The surface this binder covers on its target, a lipocalin-like domain-containing protein from Ekhidna, is made of loops rich in glycine and proline, neighbouring strands, and a helical stretch bearing phenylalanines and aspartates. The binder is a three-helix minibinder of 73 residues. All structures, and all verdicts on whether binding rises, falls or holds, are computed rather than measured.

Target sequence: MKKVLCLLAASMILLSCGKDDGPVITHEMGSWDLDSFILTNLPAEYSNNEGRIFLVNQISFGGLVFESYEITFNSDLTYERSVGVPGPDIKDNGTWELDGDDLILMSEDADQEEEYRVEQNEDDQLWWSIESQFSLVKDAIADTITQEYIDTLTDEEFFDLFDAVSVDLVYAFERQ

Starting binder: MRKYEIILRKLRKIDKRKIKRLLSGEISRDDEDYEEFLGESKEEILEAFEEAGISAEEREEIYREALEFVPLI

A model of the two together, with the target as the first chain:
Amino acid sequence: MKKVLCLLAASMILLSCGKDDGPVITHEMGSWDLDSFILTNLPAEYSNNEGRIFLVNQISFGGLVFESYEITFNSDLTYERSVGVPGPDIKDNGTWELDGDDLILMSEDADQEEEYRVEQNEDDQLWWSIESQFSLVKDAIADTITQEYIDTLTDEEFFDLFDAVSVDLVYAFERQ
Amino acid sequence: MRKYEIILRKLRKIDKRKIKRLLSGEISRDDEDYEEFLGESKEEILEAFEEAGISAEEREEIYREALEFVPLI
């Protein structure tokens, strides 16, 4: 396992004193199912993909499909997560904290910290984002990539058409 | 050759084949069969993991990397 232990600048979430509508319960608490991913903040050369939506089961790499993604945020600042994939589910648990729009998950494996930006946090919708890389073709060449063209390419030449592009990947959750 | 590299090469060949079918119009992202189409190689991949001796920890890492470089057209 190549997980890197990150130093955590510990922060207290004081959201039990929610000023704007005051309940001790925050919107993010409870159980959530991932509905879709959304590509955002793309460089101009790749803007055809801006706002592109994938259902959770519509992203694959060769057949490695995410079948489900469930996460539960508890009031004691713990979380449980279960990600459905072919084979055994990937499960973990740990602690969460929310400082403004910064959501931090600290897995009990102690070697991984995940930081997300919360984009929406409402009763039945929780969206967060993280910078990710996707393999995209430039807008300028997308229309030239036909089946006939691909048939002229070696596998290596085919994959060389794709660039590693940093995007903001939105996880769009719905409450269970 | 490393077992991780063997798996990645197989995944890439499958992806090229699937992308060709999408570009030809044989399958569309709007089709009722799209989810089944994406998953049609699941058993082949699981079998390859077992044959290559890929541990559960290694599978987890492969899944995390797969999300980071999904080829999109």

Each mutant is made from and compared with the baseline, the best design so far. Only an improvement replaces the baseline. Residues belong to the binder unless marked as the target's.

Assume phenylalanine 69 is changed to lysine. Is binding predicted to drop?

Result: No, it is predicted to rise, and this mutant becomes the baseline. In the binder's tail, Phe69 only grazes target Ser135, whereas Lys69 hydrogen-bonds to it through the backbone. The benefit may therefore come from how the tail lies more than from the new charge.

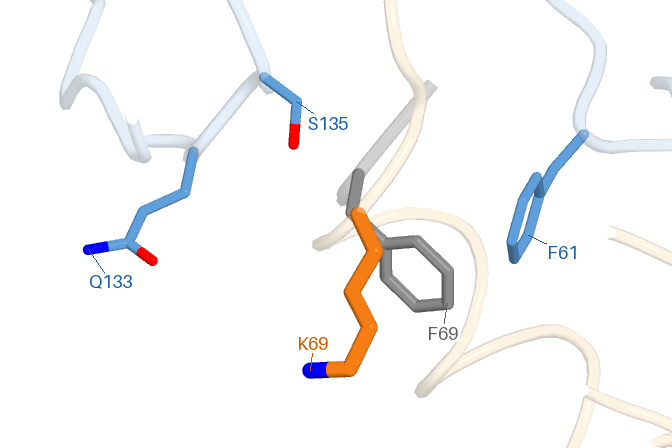
Phenylalanine 69 to lysine near target Phe61, Gln133 and Ser135, with the old side chain gray, the new one orange and target residues blue. The close-ups each come from a single predicted structure, whose polar contacts are dashed; the text follows the consensus of the predictions, so the two can differ.

What does isoleucine 19 to phenylalanine do to the modelled interaction?

Result: It loosens it greatly. Ile19, in the first helix, rests against target Phe158. The ring also reaches target Ile150 and Phe162, but the binder shifts and loses hydrogen bonds to target Asn57 and Gln58, suggesting too much bulk.

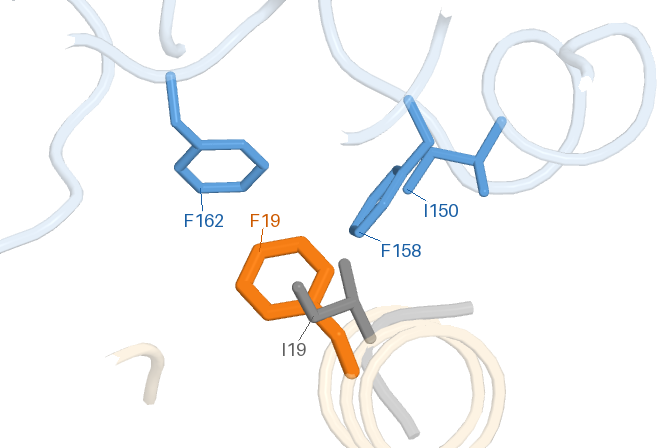
Isoleucine 19 to phenylalanine, with target Ile150, Phe158 and Phe162.

In what direction, if any, would lysine 16 to arginine, alanine 66 to serine and valine 70 to proline move predicted binding?

Result: Downward. Arg16 keeps the salt bridge to target Asp155, but Ser66 gives up packing against target Phe61, Pro70 loses valine's backbone hydrogen bond with target Ser135, and the binder shifts. No single mutation can be blamed.

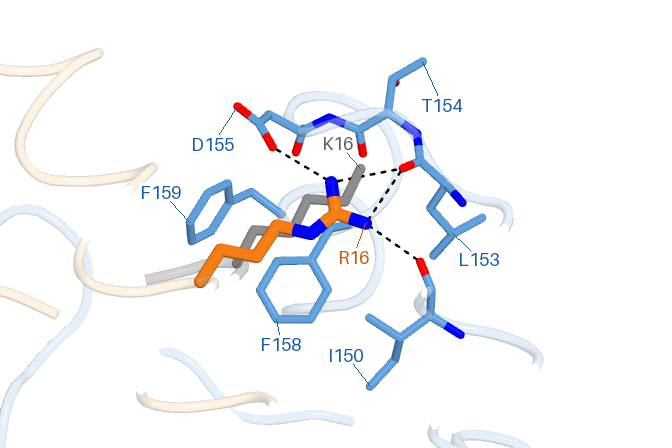
Lysine 16 to arginine, with target Ile150, Asp155 and Phe158.

What happens to binding with leucine 38 to isoleucine, glycine 39 to alanine and isoleucine 73 to leucine?

Result: It is predicted to get much weaker. In the baseline, Leu38 and Gly39 of the second helix hardly meet the target, while the terminal Ile73 lies against target Phe162. The mutant cannot be placed reliably, so its contacts offer no explanation.

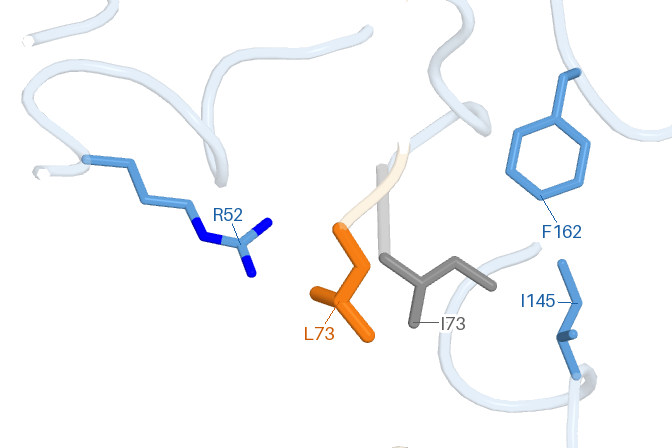
Isoleucine 73 to leucine, overlaid on the baseline pose, with target Arg52, Ile145 and Phe162.

Assume isoleucine 73 to leucine is introduced alone. Is binding predicted to drop?

Result: Yes, it is predicted to drop. The side chain trades target Phe162 for target Phe54, Phe134 and Leu136. Meanwhile the first helix loses contacts, including Lys13's salt bridge to target Asp155, which may account for the decline.

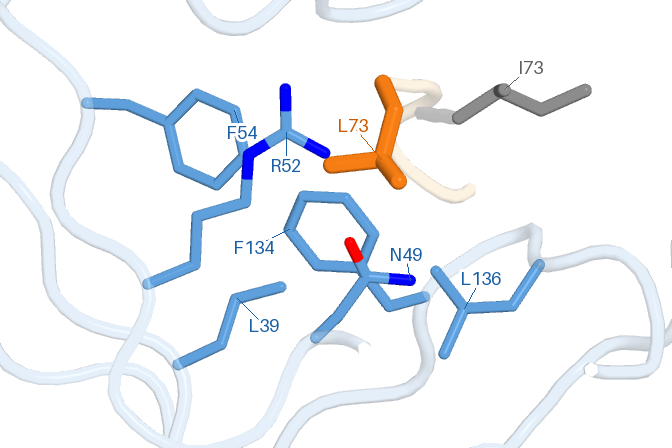
Isoleucine 73 to leucine, the old binder overlaid on the new pose, with target Phe54, Phe134 and Leu136.

What does leucine 11 to phenylalanine do to the predicted interaction?

Result: It loosens it sharply. Leu11, in the first helix, nestles against target Phe61 and Leu64. With phenylalanine no dependable complex emerges, perhaps because the ring crowds that target loop.

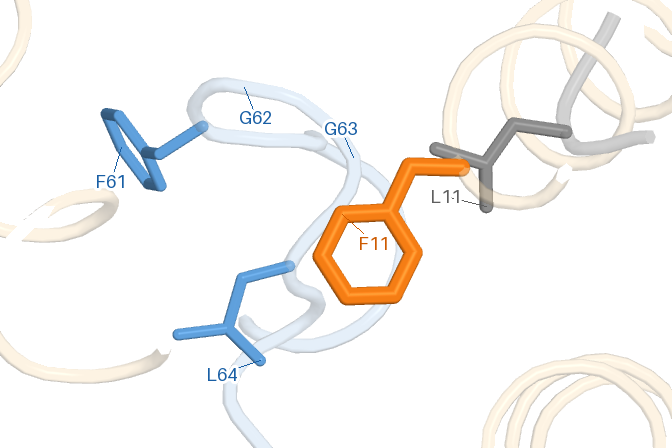
Leucine 11 to phenylalanine, with target Phe61 through Leu64.

In what direction, if any, would arginine 12 to serine move predicted binding?

Result: Steeply downward. Arg12 lies against target Phe61 and Phe159, linking the loop and the helical stretch. Serine is probably too short to do this, and the binder's placement becomes uncertain.

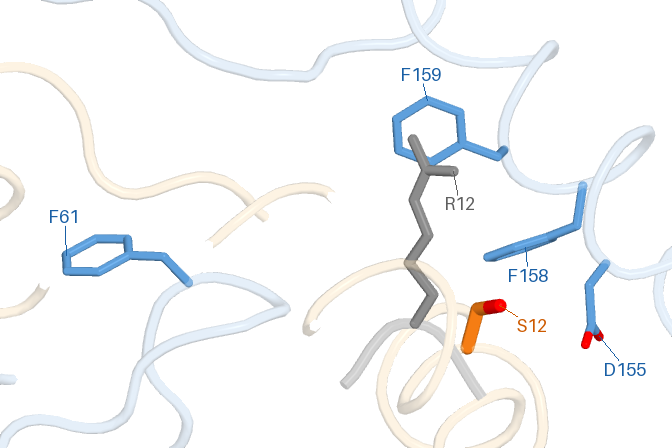
Arginine 12 to serine, with target Phe61, Asp155 and Phe159.

What happens to binding if we go with tyrosine 34 to glutamate?

Result: It is predicted to get far weaker. Tyr34, in the second helix, hydrogen-bonds to the backbone of target Asn57 and leans on target Gln58. Glutamate hydrogen-bonds to that glutamine instead, but both it and Arg29 lack the earlier packing there. A polar contact alone seems a poor substitute for the ring.

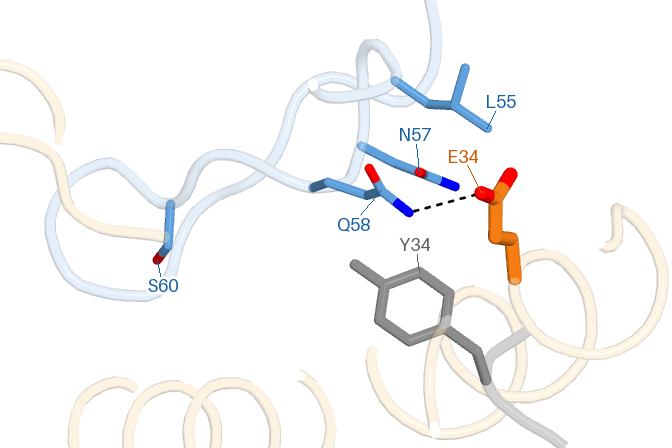
Tyrosine 34 to glutamate, with target Asn57 and Gln58.

Assume lysine 20 is changed to arginine. Is binding predicted to drop?

Result: Yes, by a large margin. Lys20, in the first helix, touches target Gln147 and Ile150 and forms a salt bridge with target Asp151. Arginine keeps the charge yet yields no reliable placement, so side-chain shape may matter too.

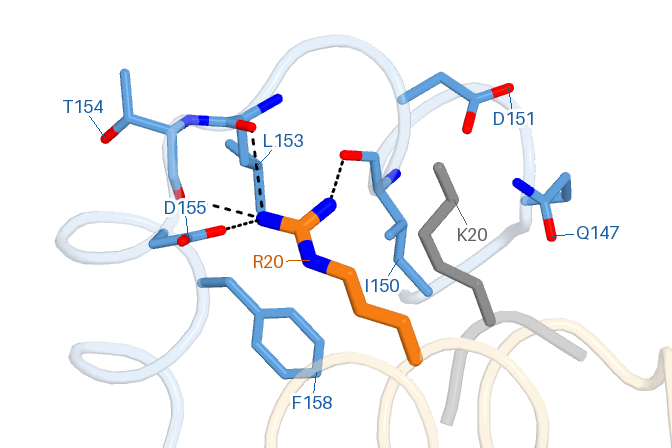
Lysine 20 to arginine, with target Gln147, Ile150 and Asp151.

What do leucine 11 to tyrosine, lysine 20 to aspartate and arginine 59 to alanine do to the modelled interaction?

Result: They loosen it greatly, leaving the bound arrangement unclear. A ring at position 11 could crowd the target loop, and Asp20 could repel target Asp151, while Arg59 only brushes target Pro88 to begin with. Their effects cannot be separated.

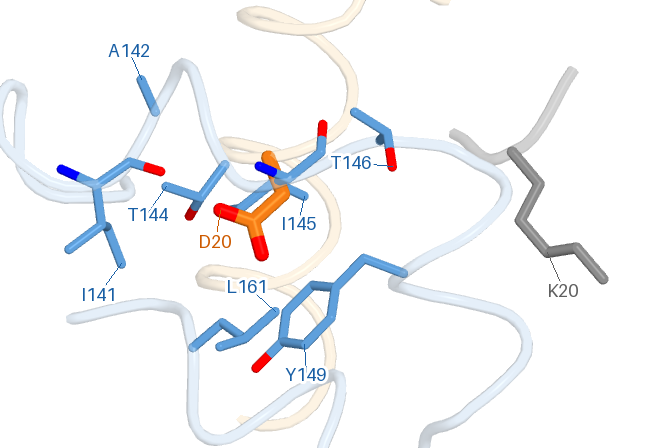
Lysine 20 to aspartate, overlaid on the baseline pose, with target Ile145, Thr146 and Tyr149.

In what direction, if any, would leucine 8 to phenylalanine move predicted binding?

Result: Far downward. Leu8, in the first helix, sits against target Phe61. The mutant gives no trustworthy complex, possibly because a rigid ring fits poorly in leucine's space.

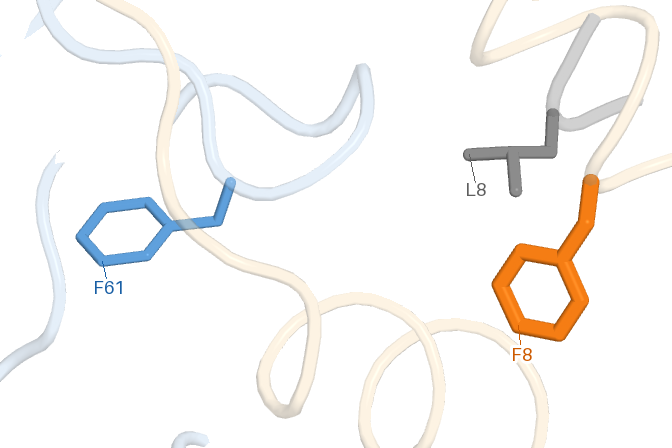
Leucine 8 to phenylalanine, with target Phe61.

What happens to binding with leucine 11 to alanine?

Result: It is predicted to be roughly unchanged, so Leu11 stays. Alanine still touches target Leu64 and meets target Gly63 in place of Phe61. This position apparently tolerates a smaller side chain much better than a larger one.

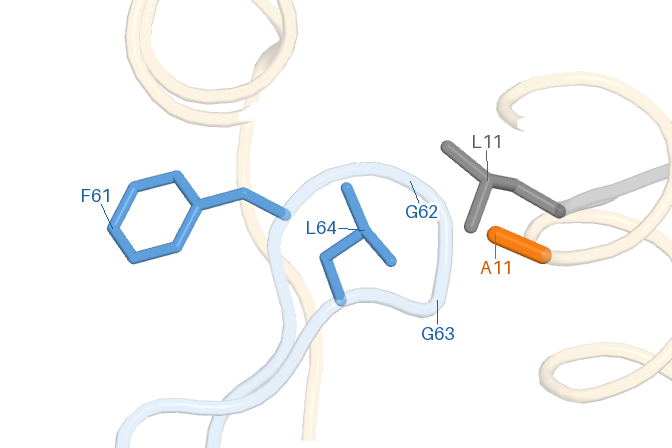
Leucine 11 to alanine, with target Phe61 through Leu64.

Assume aspartate 15 to glutamate, lysine 18 to arginine and valine 70 to proline are introduced. Is binding predicted to drop?

Result: No, it is predicted to rise, and all three enter the baseline. Asp15 contacts target Phe61 and Gly62; the longer Glu15 hydrogen-bonds to target Ser60 and the backbone of target Gly63, and reaches target Phe159. Arg18 loses lysine's hydrogen bonds to target Ser60. Pro70, earlier part of a losing combination, here keeps contact with target Phe134 and a backbone hydrogen bond to target Ser135. The credit belongs to the set.

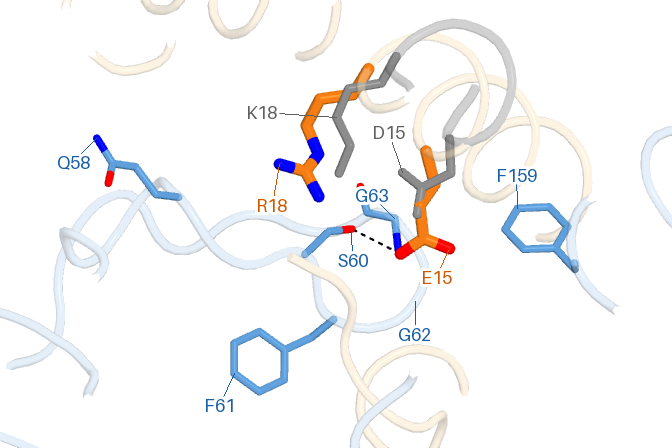
Aspartate 15 to glutamate and lysine 18 to arginine, with target Ser60, Gly63 and Phe159.

What do isoleucine 19 to valine, glutamate 26 to glycine and lysine 42 to threonine do to the predicted interaction?

Result: They loosen it severely. Val19 still meets target Phe158, and loop position 26 has little contact either way. Thr42, in the second helix, replaces a salt bridge to target Glu67 with a hydrogen bond, a plausible cost that this combination does not isolate.

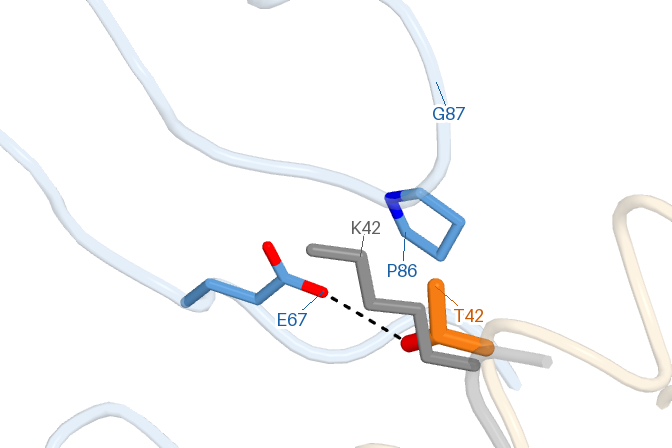
Lysine 42 to threonine, with target Glu67, Pro86 and Gly87.

In what direction, if any, would lysine 13 to histidine, proline 71 to phenylalanine and isoleucine 73 to valine move predicted binding?

Result: Downward. His13 hydrogen-bonds to target Asp155 where lysine forms a salt bridge. Phe71 adds packing against target Ile59 and Leu169, and Val73 retains target Phe54 and Phe134, but Pro70 loses its hydrogen bond to target Ser135. The losses may together outweigh the added packing.

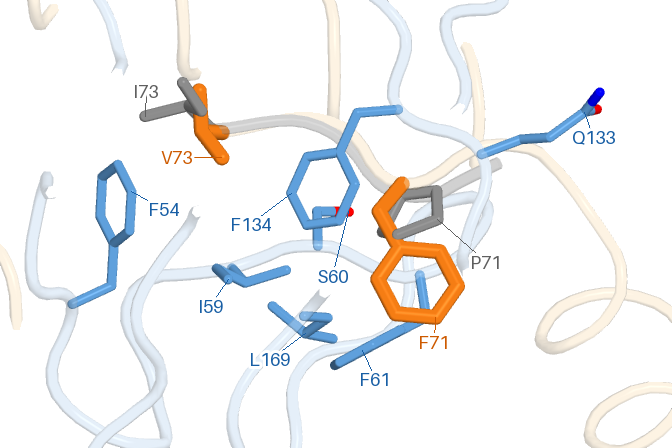
Proline 71 to phenylalanine and isoleucine 73 to valine, with target Phe54, Ile59 and Phe134.

What happens to binding if we go with serine 24 to glycine?

Result: It is predicted to stay about level, and Ser24 remains. Glycine largely gives up serine's contact with target Gln147, but nearby Glu26 gains a hydrogen bond to that residue, perhaps compensating.

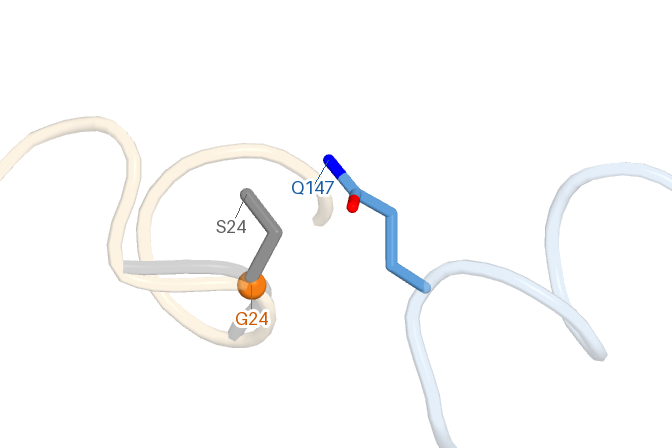
Serine 24 to glycine, with target Gln147.

Assume arginine 59 is changed to glutamine. Is binding predicted to drop?

Result: No, it is predicted to rise, and the mutation is kept. Arg59, in the third helix, rests on target Pro88, whereas Gln59 hydrogen-bonds to the backbone of target Pro86. The shorter amide may suit this loop's carbonyl better. Arg18 also gains a hydrogen bond to target Ser60.

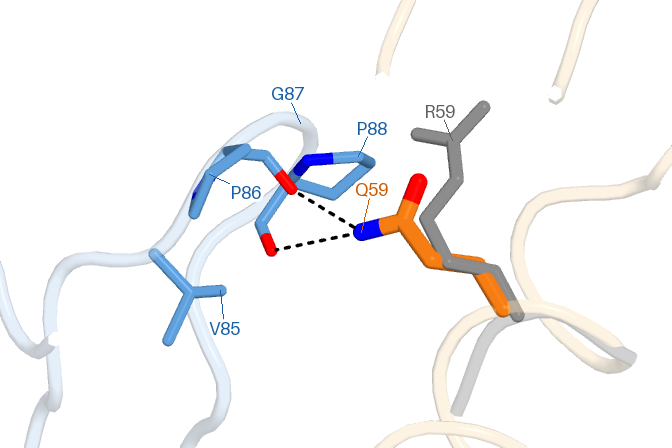
Arginine 59 to glutamine, with target Val85 through Pro88.

This last mutant is the best overall and is predicted to bind far better than the start. It carries aspartate 15 to glutamate, lysine 18 to arginine, arginine 59 to glutamine, phenylalanine 69 to lysine and valine 70 to proline.

Final binder: MRKYEIILRKLRKIEKRRIKRLLSGEISRDDEDYEEFLGESKEEILEAFEEAGISAEEQEEIYREALEKPPLI

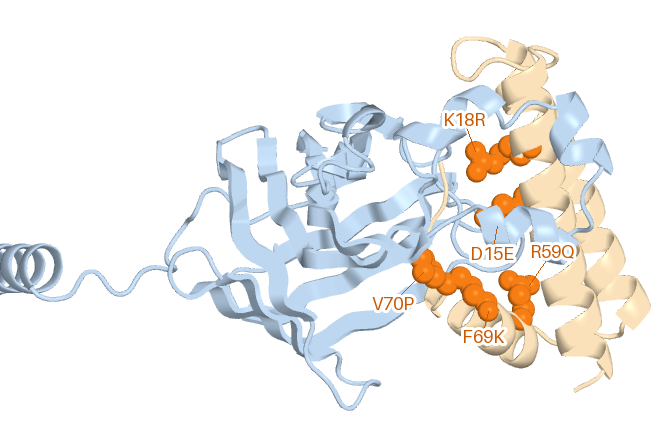
The final complex, with the target pale blue, the binder pale orange and side chains changed from the start as orange spheres.

Against this target, the predictions favor a first helix with Lys13, Lys16 and Lys20 facing target Asp155 and Asp151, a long Arg12 against target Phe159, and aliphatic side chains at positions 8, 11 and 19. Around the target's loops, they favor aromatic Tyr34, positive Lys42 and hydrogen-bonding Gln59, with Glu15 and Arg18 supported only as a set with Pro70. The preferred tail has Lys69, backbone hydrogen bonds to target Ser135, and hydrophobic Leu72 and Ile73 among the target's phenylalanines. The predictions argue against aromatic rings at positions 8, 11 and 19, serine at 12 and glutamate at 34, and even against the seemingly mild arginine at 20 and leucine at 73.